# Reading a nanobody interface with the Fe-S cluster protector protein

Our target is the Fe-S cluster protector protein from unclassified Acidobacteriota.

Here is its sequence: MPQCRRCGKAGDSPPPHRIPFPPEVKEKVASSVCAECWREWEDMEVKVINEYRLNFLDPDHRAMLQRACLEYLNLQA

And here is the starting nanobody, numbered sequentially along the chain: QVQLVESGGGMVQPGGSLRLSCAASGFTVRYHYMSWVRRAPGKGPEWVSTILPYGGRTSYADSVKGRFTISRDNAKNTLYLQMNSLKPEDTALYYCTAIDGDDSDSGDPDVGYWGQGTQVTVSS

This is the structural model for those sequences.
Amino acid sequence: MPQCRRCGKAGDSPPPHRIPFPPEVKEKVASSVCAECWREWEDMEVKVINEYRLNFLDPDHRAMLQRACLEYLNLQA
Amino acid sequence: QVQLVESGGGMVQPGGSLRLSCAASGFTVRYHYMSWVRRAPGKGPEWVSTILPYGGRTSYADSVKGRFTISRDNAKNTLYLQMNSLKPEDTALYYCTAIDGDDSDSGDPDVGYWGQGTQVTVSS
Repeated sequence: MPQCRRCGKAGDSPPPHRIPFPPEVKEKVASSVCAECWREWEDMEVKVINEYRLNFLDPDHRAMLQRACLEYLNLQA
Repeated sequence: QVQLVESGGGMVQPGGSLRLSCAASGFTVRYHYMSWVRRAPGKGPEWVSTILPYGGRTSYADSVKGRFTISRDNAKNTLYLQMNSLKPEDTALYYCTAIDGDDSDSGDPDVGYWGQGTQVTVSS
């Protein structure tokens, strides 16, 4: 990709299979942020889950995790 | 096609141990949030544990923390739950689950795959 929305640098896109979100969000991430910024989110993700005690059976908690991801990557609408 | 097949359940005495397995096909477990969920008689589903994609970081419900360990074997595409210090309250049907963003037409992150479950019974 020519310009990552998170870091502003050119870089490889993350493989879509590494993005465990619904298709619209997966495509937005894969087309908008570089693989390095995606890996940085992966490291942050467990901190978010533990800080907010997210329960993956709860749909509101899964939506919160997705929102936190988009905010971190500068992809919020 | 996606399949999740749980095994390893059985009857044990309190204080005993069991290891559950979940063999997955049709997707790569490393790329998904993989969870164990249990359903005790007469109760709704209770989340037990999740292992995160790639780095394999883990999260547990307070009721099982320190006693249960979720893990995966990426080469075998298999999820595990090691259950130690079992209590009668752990008696339930145990399911493995995966959140599958690729399969959601609604864009809803609740849509996922479930196995058929394996029974764990802890009684004296």

Every structure and every change in binding that follows is a prediction, not a measurement.

## CDR1 and CDR2

We begin in the binder's CDR1 with tyrosine 33 to leucine, a mutation that is predicted to impair binding. The tyrosine rests against the target's Pro20, Glu45, Phe56 and Leu65, and hydrogen bonds to that glutamate. With leucine, the nanobody can no longer be placed reliably on the target. Leucine is hydrophobic but has neither a flat ring nor a hydroxyl, so greasiness alone is probably not enough here. The starting sequence remains our working design.

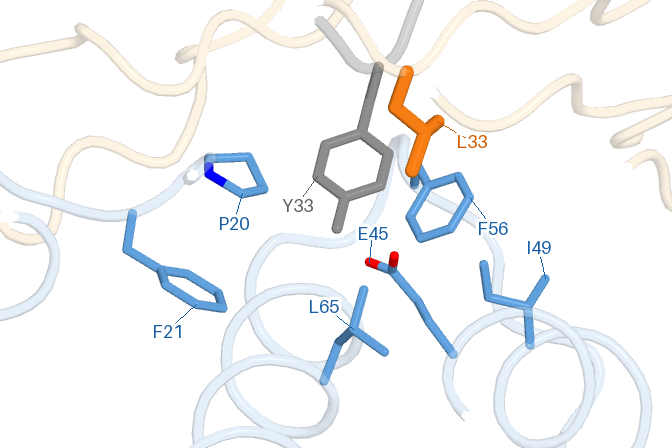
Tyrosine 33 to leucine near the target's Pro20, Glu45, Phe56 and Leu65, with the old side chain in gray, the new one in orange and target residues in blue. The close-ups each come from a single predicted structure, whose polar contacts are dashed; some don't hold up in repeat predictions, and the text doesn't count them.

Now move to CDR2 and take leucine 52 to tyrosine. This is expected to hurt. The leucine lies along a target helix, touching Glu45, Val46 and Ile49, whereas the tyrosine variant finds no convincing way to sit. A plausible reading is that a long, rigid ring cannot fit so close to the helix. We keep the leucine.

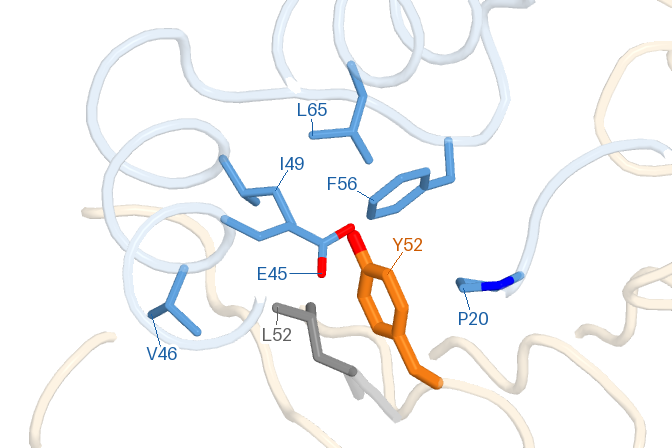
Leucine 52 to tyrosine, beside the target's Glu45, Val46 and Ile49.

Two residues along, tyrosine 54 to phenylalanine is predicted to leave binding about the same. The tyrosine leans on the target's Arg18; phenylalanine does too, and also touches the neighbouring His17. That suggests the ring matters more than its hydroxyl in this setting. The working design is unchanged.

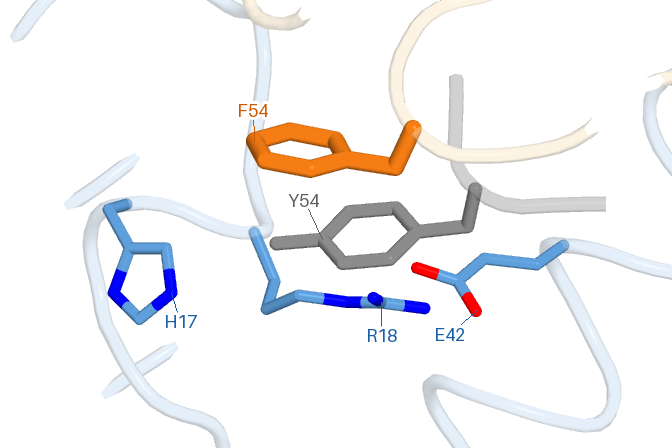
Tyrosine 54 to phenylalanine, with the target's His17, Arg18 and Glu42.

What about serine 59 to leucine, at the far end of CDR2? It is predicted to impair binding. The serine only grazes the target's Ile49 and Asn50, and you might take that as an invitation to add bulk. But with leucine the whole arrangement becomes uncertain, so there may be less room than the light contact implies. Serine stays.

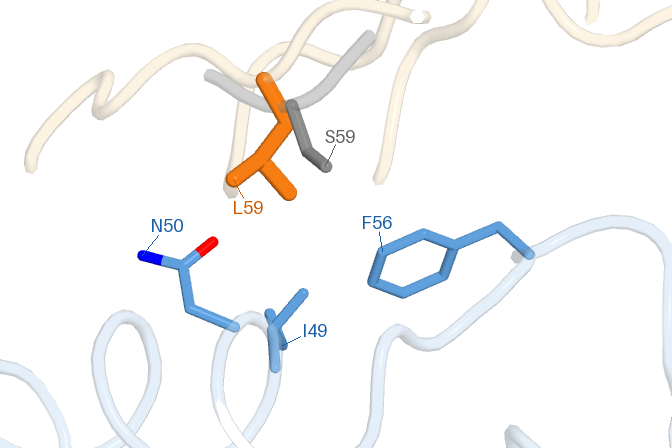
Serine 59 to leucine, near the target's Ile49, Asn50 and Phe56.

## CDR3 and the face against the central helix

The next round takes glycine 107 to glutamate, in CDR3, and is expected to make little difference. Neither residue has a lasting contact with the target, so the new charge presumably has nothing to work with. We do not carry it forward.

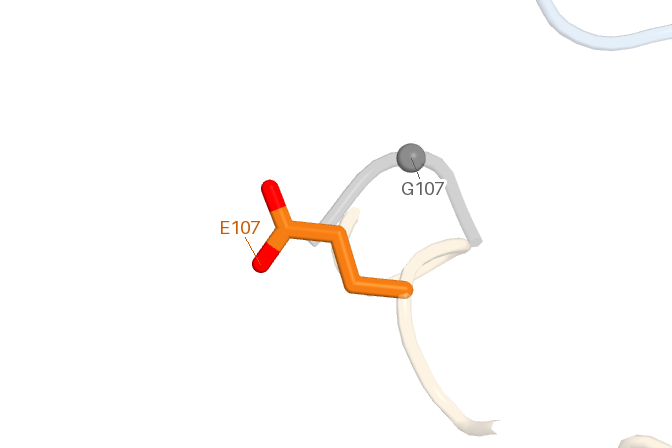
Glycine 107 to glutamate, with the old binder laid onto the new pose and no target residue close enough to draw.

Back in CDR2, arginine 57 to glycine is predicted to improve binding. Look at what we give up: the arginine makes a salt bridge with the target's Asp43 and presses on its Val46, while glycine merely brushes Val46 and Ile49.

But the rest of the interface shifts. The binder's Thr58 gains a backbone hydrogen bond to target Asn50, its Trp47 reaches target Leu54, and its Tyr33 moves its hydrogen bond from target Glu45 to the backbone of Pro20. Meanwhile, binder Pro45 leaves target Leu57, and binder Pro109 loses its backbone bond to target Arg62. Perhaps removing a long side chain lets CDR2 settle more comfortably against the helix. Gly57 joins the working design.

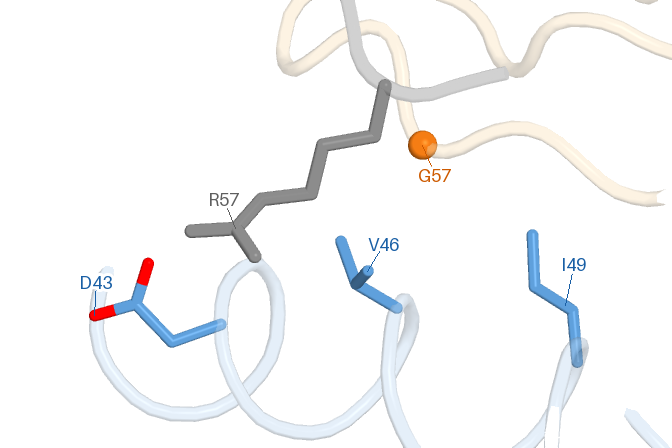
Arginine 57 to glycine, facing the target's Asp43, Val46 and Ile49.

On that new background, we return to CDR1 for tyrosine 33 to arginine, which is expected to hurt. Arginine preserves the contacts with the target's Pro20 and Phe56, including the bond to the Pro20 backbone, and even adds a salt bridge to Glu45. Elsewhere, the binder gains contacts with target Val46 and His17, but its Trp47, Ser59 and Asp102 come away from target Leu54, Ile49 and Pro23. Taken with the leucine result, this suggests that the largely hydrophobic site prefers an aromatic ring. We keep tyrosine.

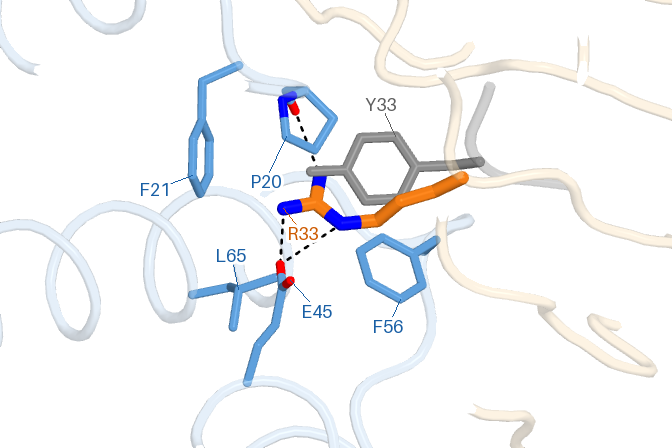
Tyrosine 33 to arginine, among the target's Pro20, Glu45 and Phe56.

Next comes threonine 50 to tyrosine, at the start of CDR2, and it is predicted to impair binding. The compact threonine sits against Phe56 in a target loop. With tyrosine, no dependable placement emerges, possibly because the new ring competes for the space that phenylalanine occupies. Threonine remains.

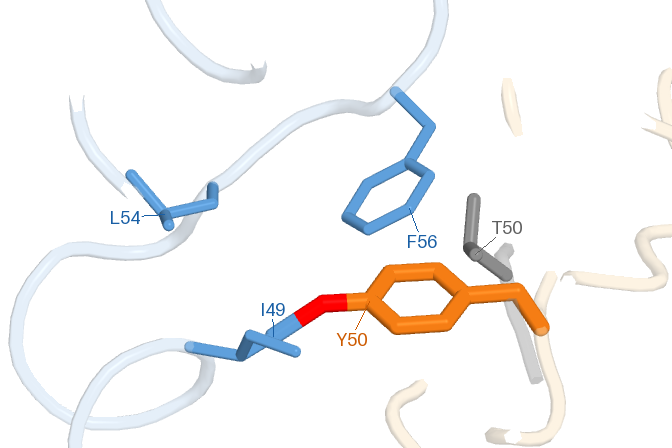
Threonine 50 to tyrosine, with the target's Ile49, Leu54 and Phe56.

In CDR3, aspartate 105 to tyrosine is expected to leave binding essentially unchanged. The aspartate touches the target's Pro22. The tyrosine spreads across the target's Pro20, Phe21, Trp41, Glu45, Leu65, Gln66 and Cys69, hydrogen bonding to Trp41 and Glu45 and, through its backbone, to Pro20 and Gln66.

At the same time, binder Tyr33 switches its hydrogen bond back to target Glu45, and binder Trp47 and Pro53 lose their hold on target Leu54 and Pro20. Those losses may offset the gains, though the contacts do not fully explain the tie. We stay with aspartate.

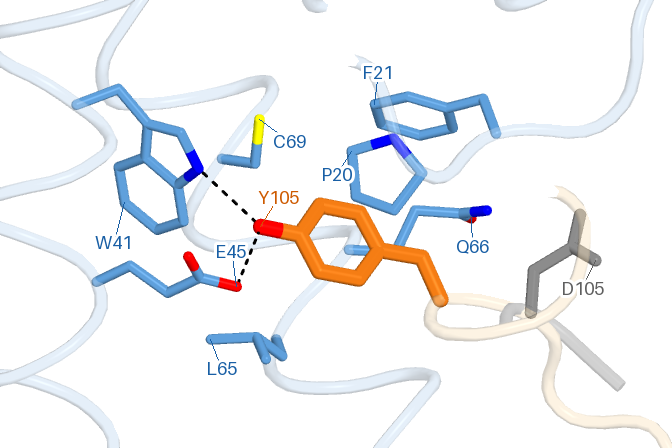
Aspartate 105 to tyrosine, with the old binder laid onto the new pose, near the target's Pro20, Trp41, Glu45 and Gln66.

## Along CDR2 and at the base of CDR3

Now consider glycine 55 to threonine, in CDR2. This mutation is predicted to improve binding greatly. Glycine makes no consistent contact, but threonine reaches Glu42 on the target helix. Binder Leu52 regains target Val46, and binder Tyr33 picks up target Leu65 and hydrogen bonds to Glu45 in place of the Pro20 backbone. Binder Trp47 lets go of target Leu54.

Why so large an effect? Threonine is much less flexible than glycine, so it may steady the loop as well as adding surface against the helix. The working design now carries Thr55 and Gly57.

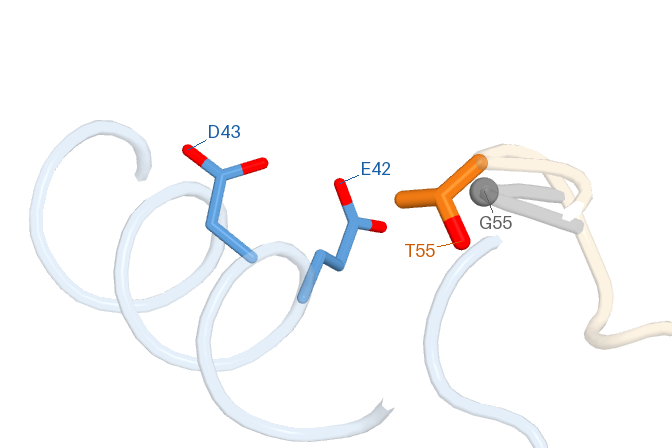
Glycine 55 to threonine, beside the target's Glu42 and Asp43.

In the same loop, threonine 58 to isoleucine is predicted to have little effect. The backbone hydrogen bond to target Asn50 gives way to a glancing contact with Ile49 and Asn50. Binder Tyr33 trades target Glu45 for the Pro20 backbone as its bonding partner and leaves Leu65, while binder Leu52 slips off target Val46. It is not obvious why these losses cost so little. Thr58 stays.

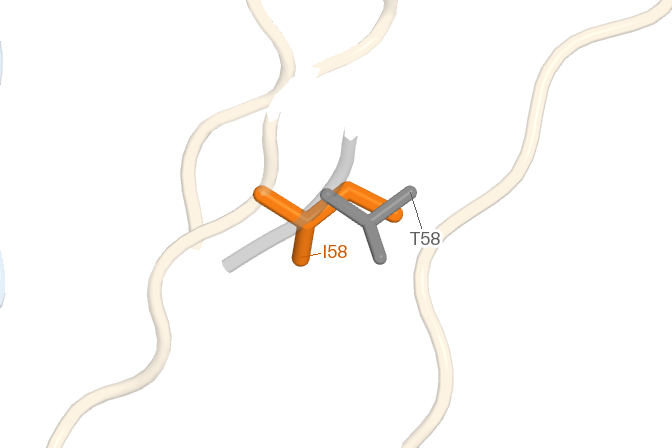
Threonine 58 to isoleucine, with no target residue near enough to be drawn.

We revisit its neighbour with glycine 57 to glutamate, and this is expected to hurt. Glutamate makes fuller contact with the target's Val46, but the backbone bond from binder Thr58 to target Asn50 disappears. Remember that this bond is also absent with arginine. Since both charges fare worse than glycine, the likely issue is bulk or backbone freedom. We hold on to glycine.

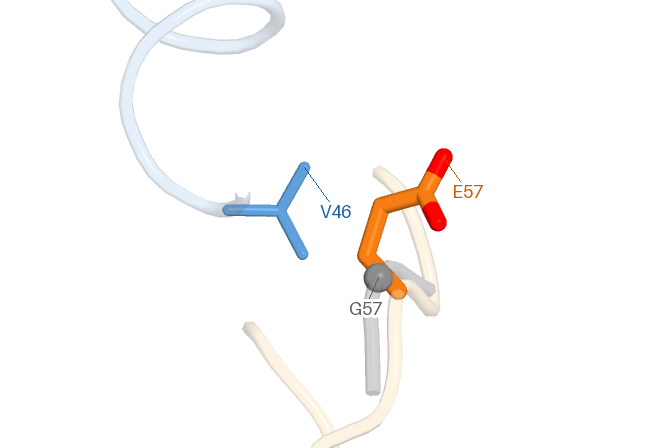
Glycine 57 to glutamate, next to the target's Val46.

This round changes serine 59 to threonine, which is predicted to impair binding. In the working design, the serine now rests on the target's Ile49. Threonine keeps that contact and makes its own hydrogen bond to target Asn50. However, binder Thr58 loses its backbone bond to the same asparagine, and binder Asp102 loses its salt bridge with target Lys26. Even an extra methyl group seems enough to disturb the fit, and we leave it out.

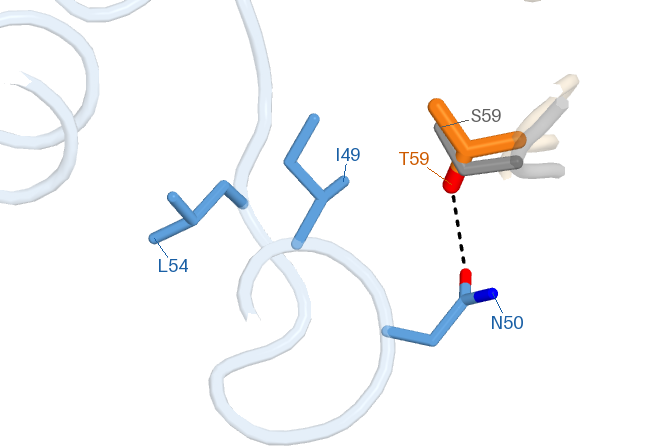
Serine 59 to threonine, with the target's Ile49, Asn50 and Leu54.

At the base of CDR3, isoleucine 99 to threonine is expected neither to help nor to hurt. Isoleucine lies against the target's Arg62, while threonine only skims its Phe56. Apparently this particular contact with the arginine contributes little. The working design retains isoleucine.

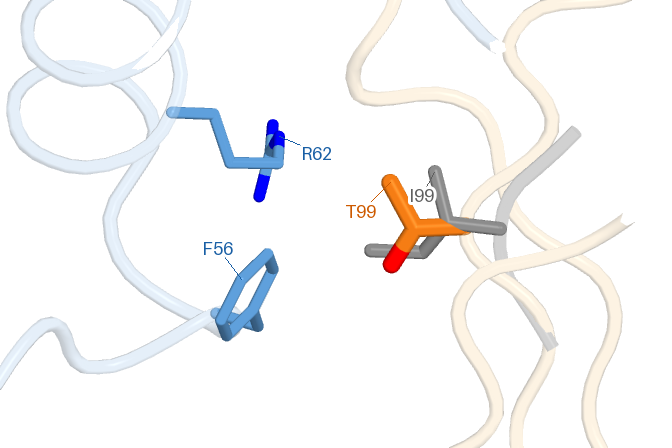
Isoleucine 99 to threonine, near the target's Phe56 and Arg62.

Back in CDR2, serine 59 to lysine is predicted to impair binding severely. Where serine fits against the target's Ile49, lysine leaves us without a trustworthy picture of the complex. A long side chain would be hard to accommodate in a tight spot, and burying its charge could add to the cost. We set it aside.

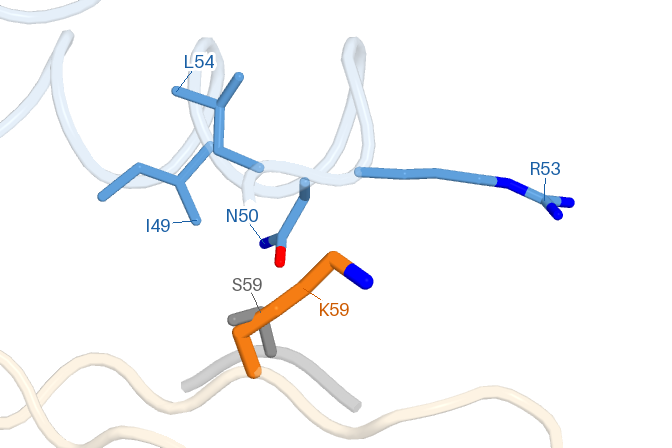
Serine 59 to lysine, with the target's Ile49, Asn50, Arg53 and Leu54.

And serine 59 to isoleucine? That is expected to hurt badly. Isoleucine keeps the contact with target Ile49 and extends to Phe56, but binder Thr58 again loses its backbone bond to target Asn50. Leucine, threonine, lysine and isoleucine differ in chemistry, yet all are larger than serine and all fare worse. Limited space is the simplest inference, and serine remains.

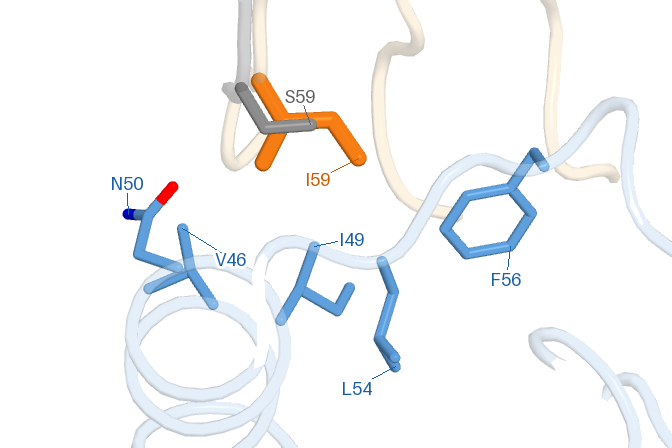
Serine 59 to isoleucine, beside the target's Ile49, Asn50 and Phe56.

## Within the CDR3 loop

Let's turn to glycine 101 to tyrosine, which is predicted to improve binding. Glycine hardly reaches the target loop formed by Pro20, Phe21 and Pro22. Tyrosine lies against that stretch and hydrogen bonds to target Gln66, and binder Tyr33 now meets target Phe21 as well.

Proline and phenylalanine are good partners for an aromatic ring, which probably explains the gain. It comes despite the loss of the salt bridges from binder Asp62 to target Arg53 and from binder Asp102 to target Lys26. Tyr101 enters the working design.

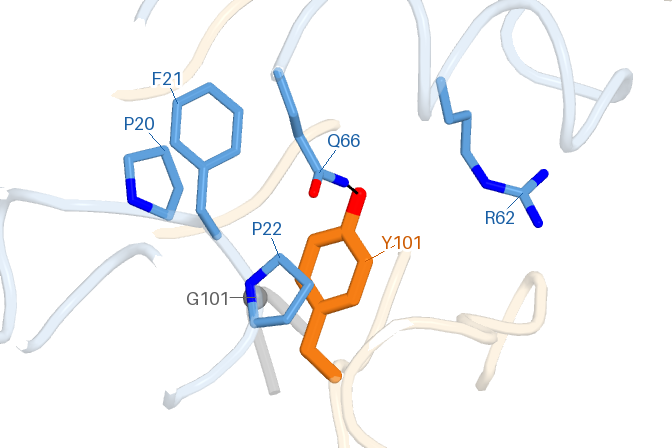
Glycine 101 to tyrosine, with the old binder laid onto the new pose, by the target's Pro20, Phe21, Pro22 and Gln66.

Further along CDR3, valine 111 to isoleucine is expected to leave binding much as it is. Valine just brushes the target's Arg62. Isoleucine adds faint contacts with target Phe56 and Leu57, and binder Asp110 gains a backbone hydrogen bond to target Arg62. The position seems too peripheral for this small extension to matter, so we keep valine.

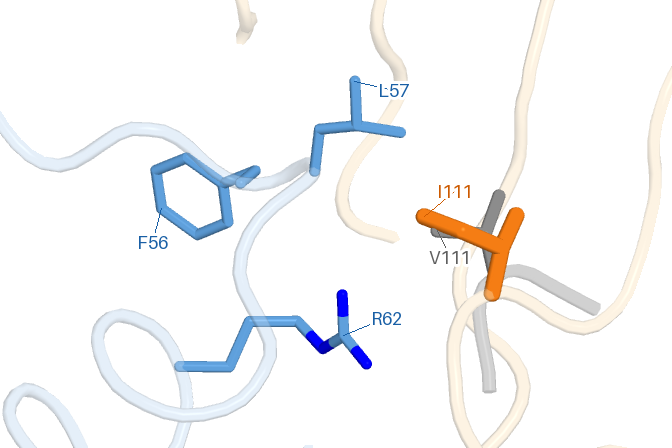
Valine 111 to isoleucine, near the target's Phe56, Leu57 and Arg62.

## The interface as a whole

Our best design combines arginine 57 to glycine, glycine 55 to threonine and glycine 101 to tyrosine. It is predicted to bind far better than the start, and its interface is modelled with confidence.

Here is its sequence: QVQLVESGGGMVQPGGSLRLSCAASGFTVRYHYMSWVRRAPGKGPEWVSTILPYTGGTSYADSVKGRFTISRDNAKNTLYLQMNSLKPEDTALYYCTAIDYDDSDSGDPDVGYWGQGTQVTVSS

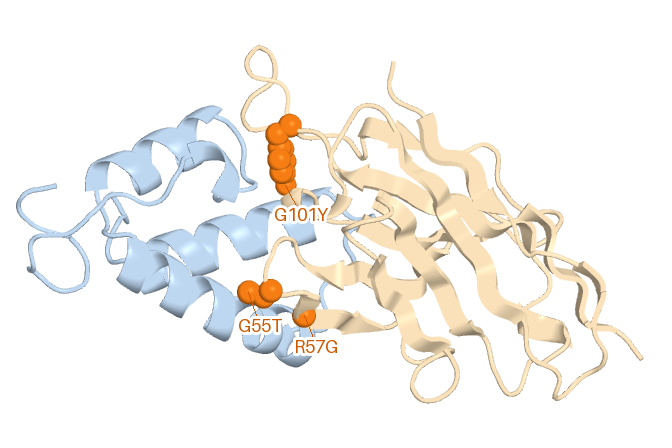
The whole final complex, with the target in pale blue, the binder in pale orange and the side chains that differ from the start as orange spheres.

So what does this target want? Around its Pro20 to Pro22 loop, the predictions favor aromatic rings that can also hydrogen bond: binder Tyr33, reaching to target Glu45, and binder Tyr101, reaching to target Gln66. The target's Phe56 meets the binder's Tyr33, Ile99 and compact Thr50. The target's Leu57 is cupped by the binder's hydrophobic framework residues Val37, Trp47 and Trp114, although no round tests those.

Along the target helix from Glu42 to Asn50, the predictions favor a close-fitting CDR2, with leucine at 52, threonine at 55, glycine at 57 and serine at 59. They argue against losing the binder's ring at 33, putting tyrosine at 50 or 52, placing long charged side chains at 57, or enlarging 59. On this surface, they favor side chains that fit the available room, even at the price of a salt bridge.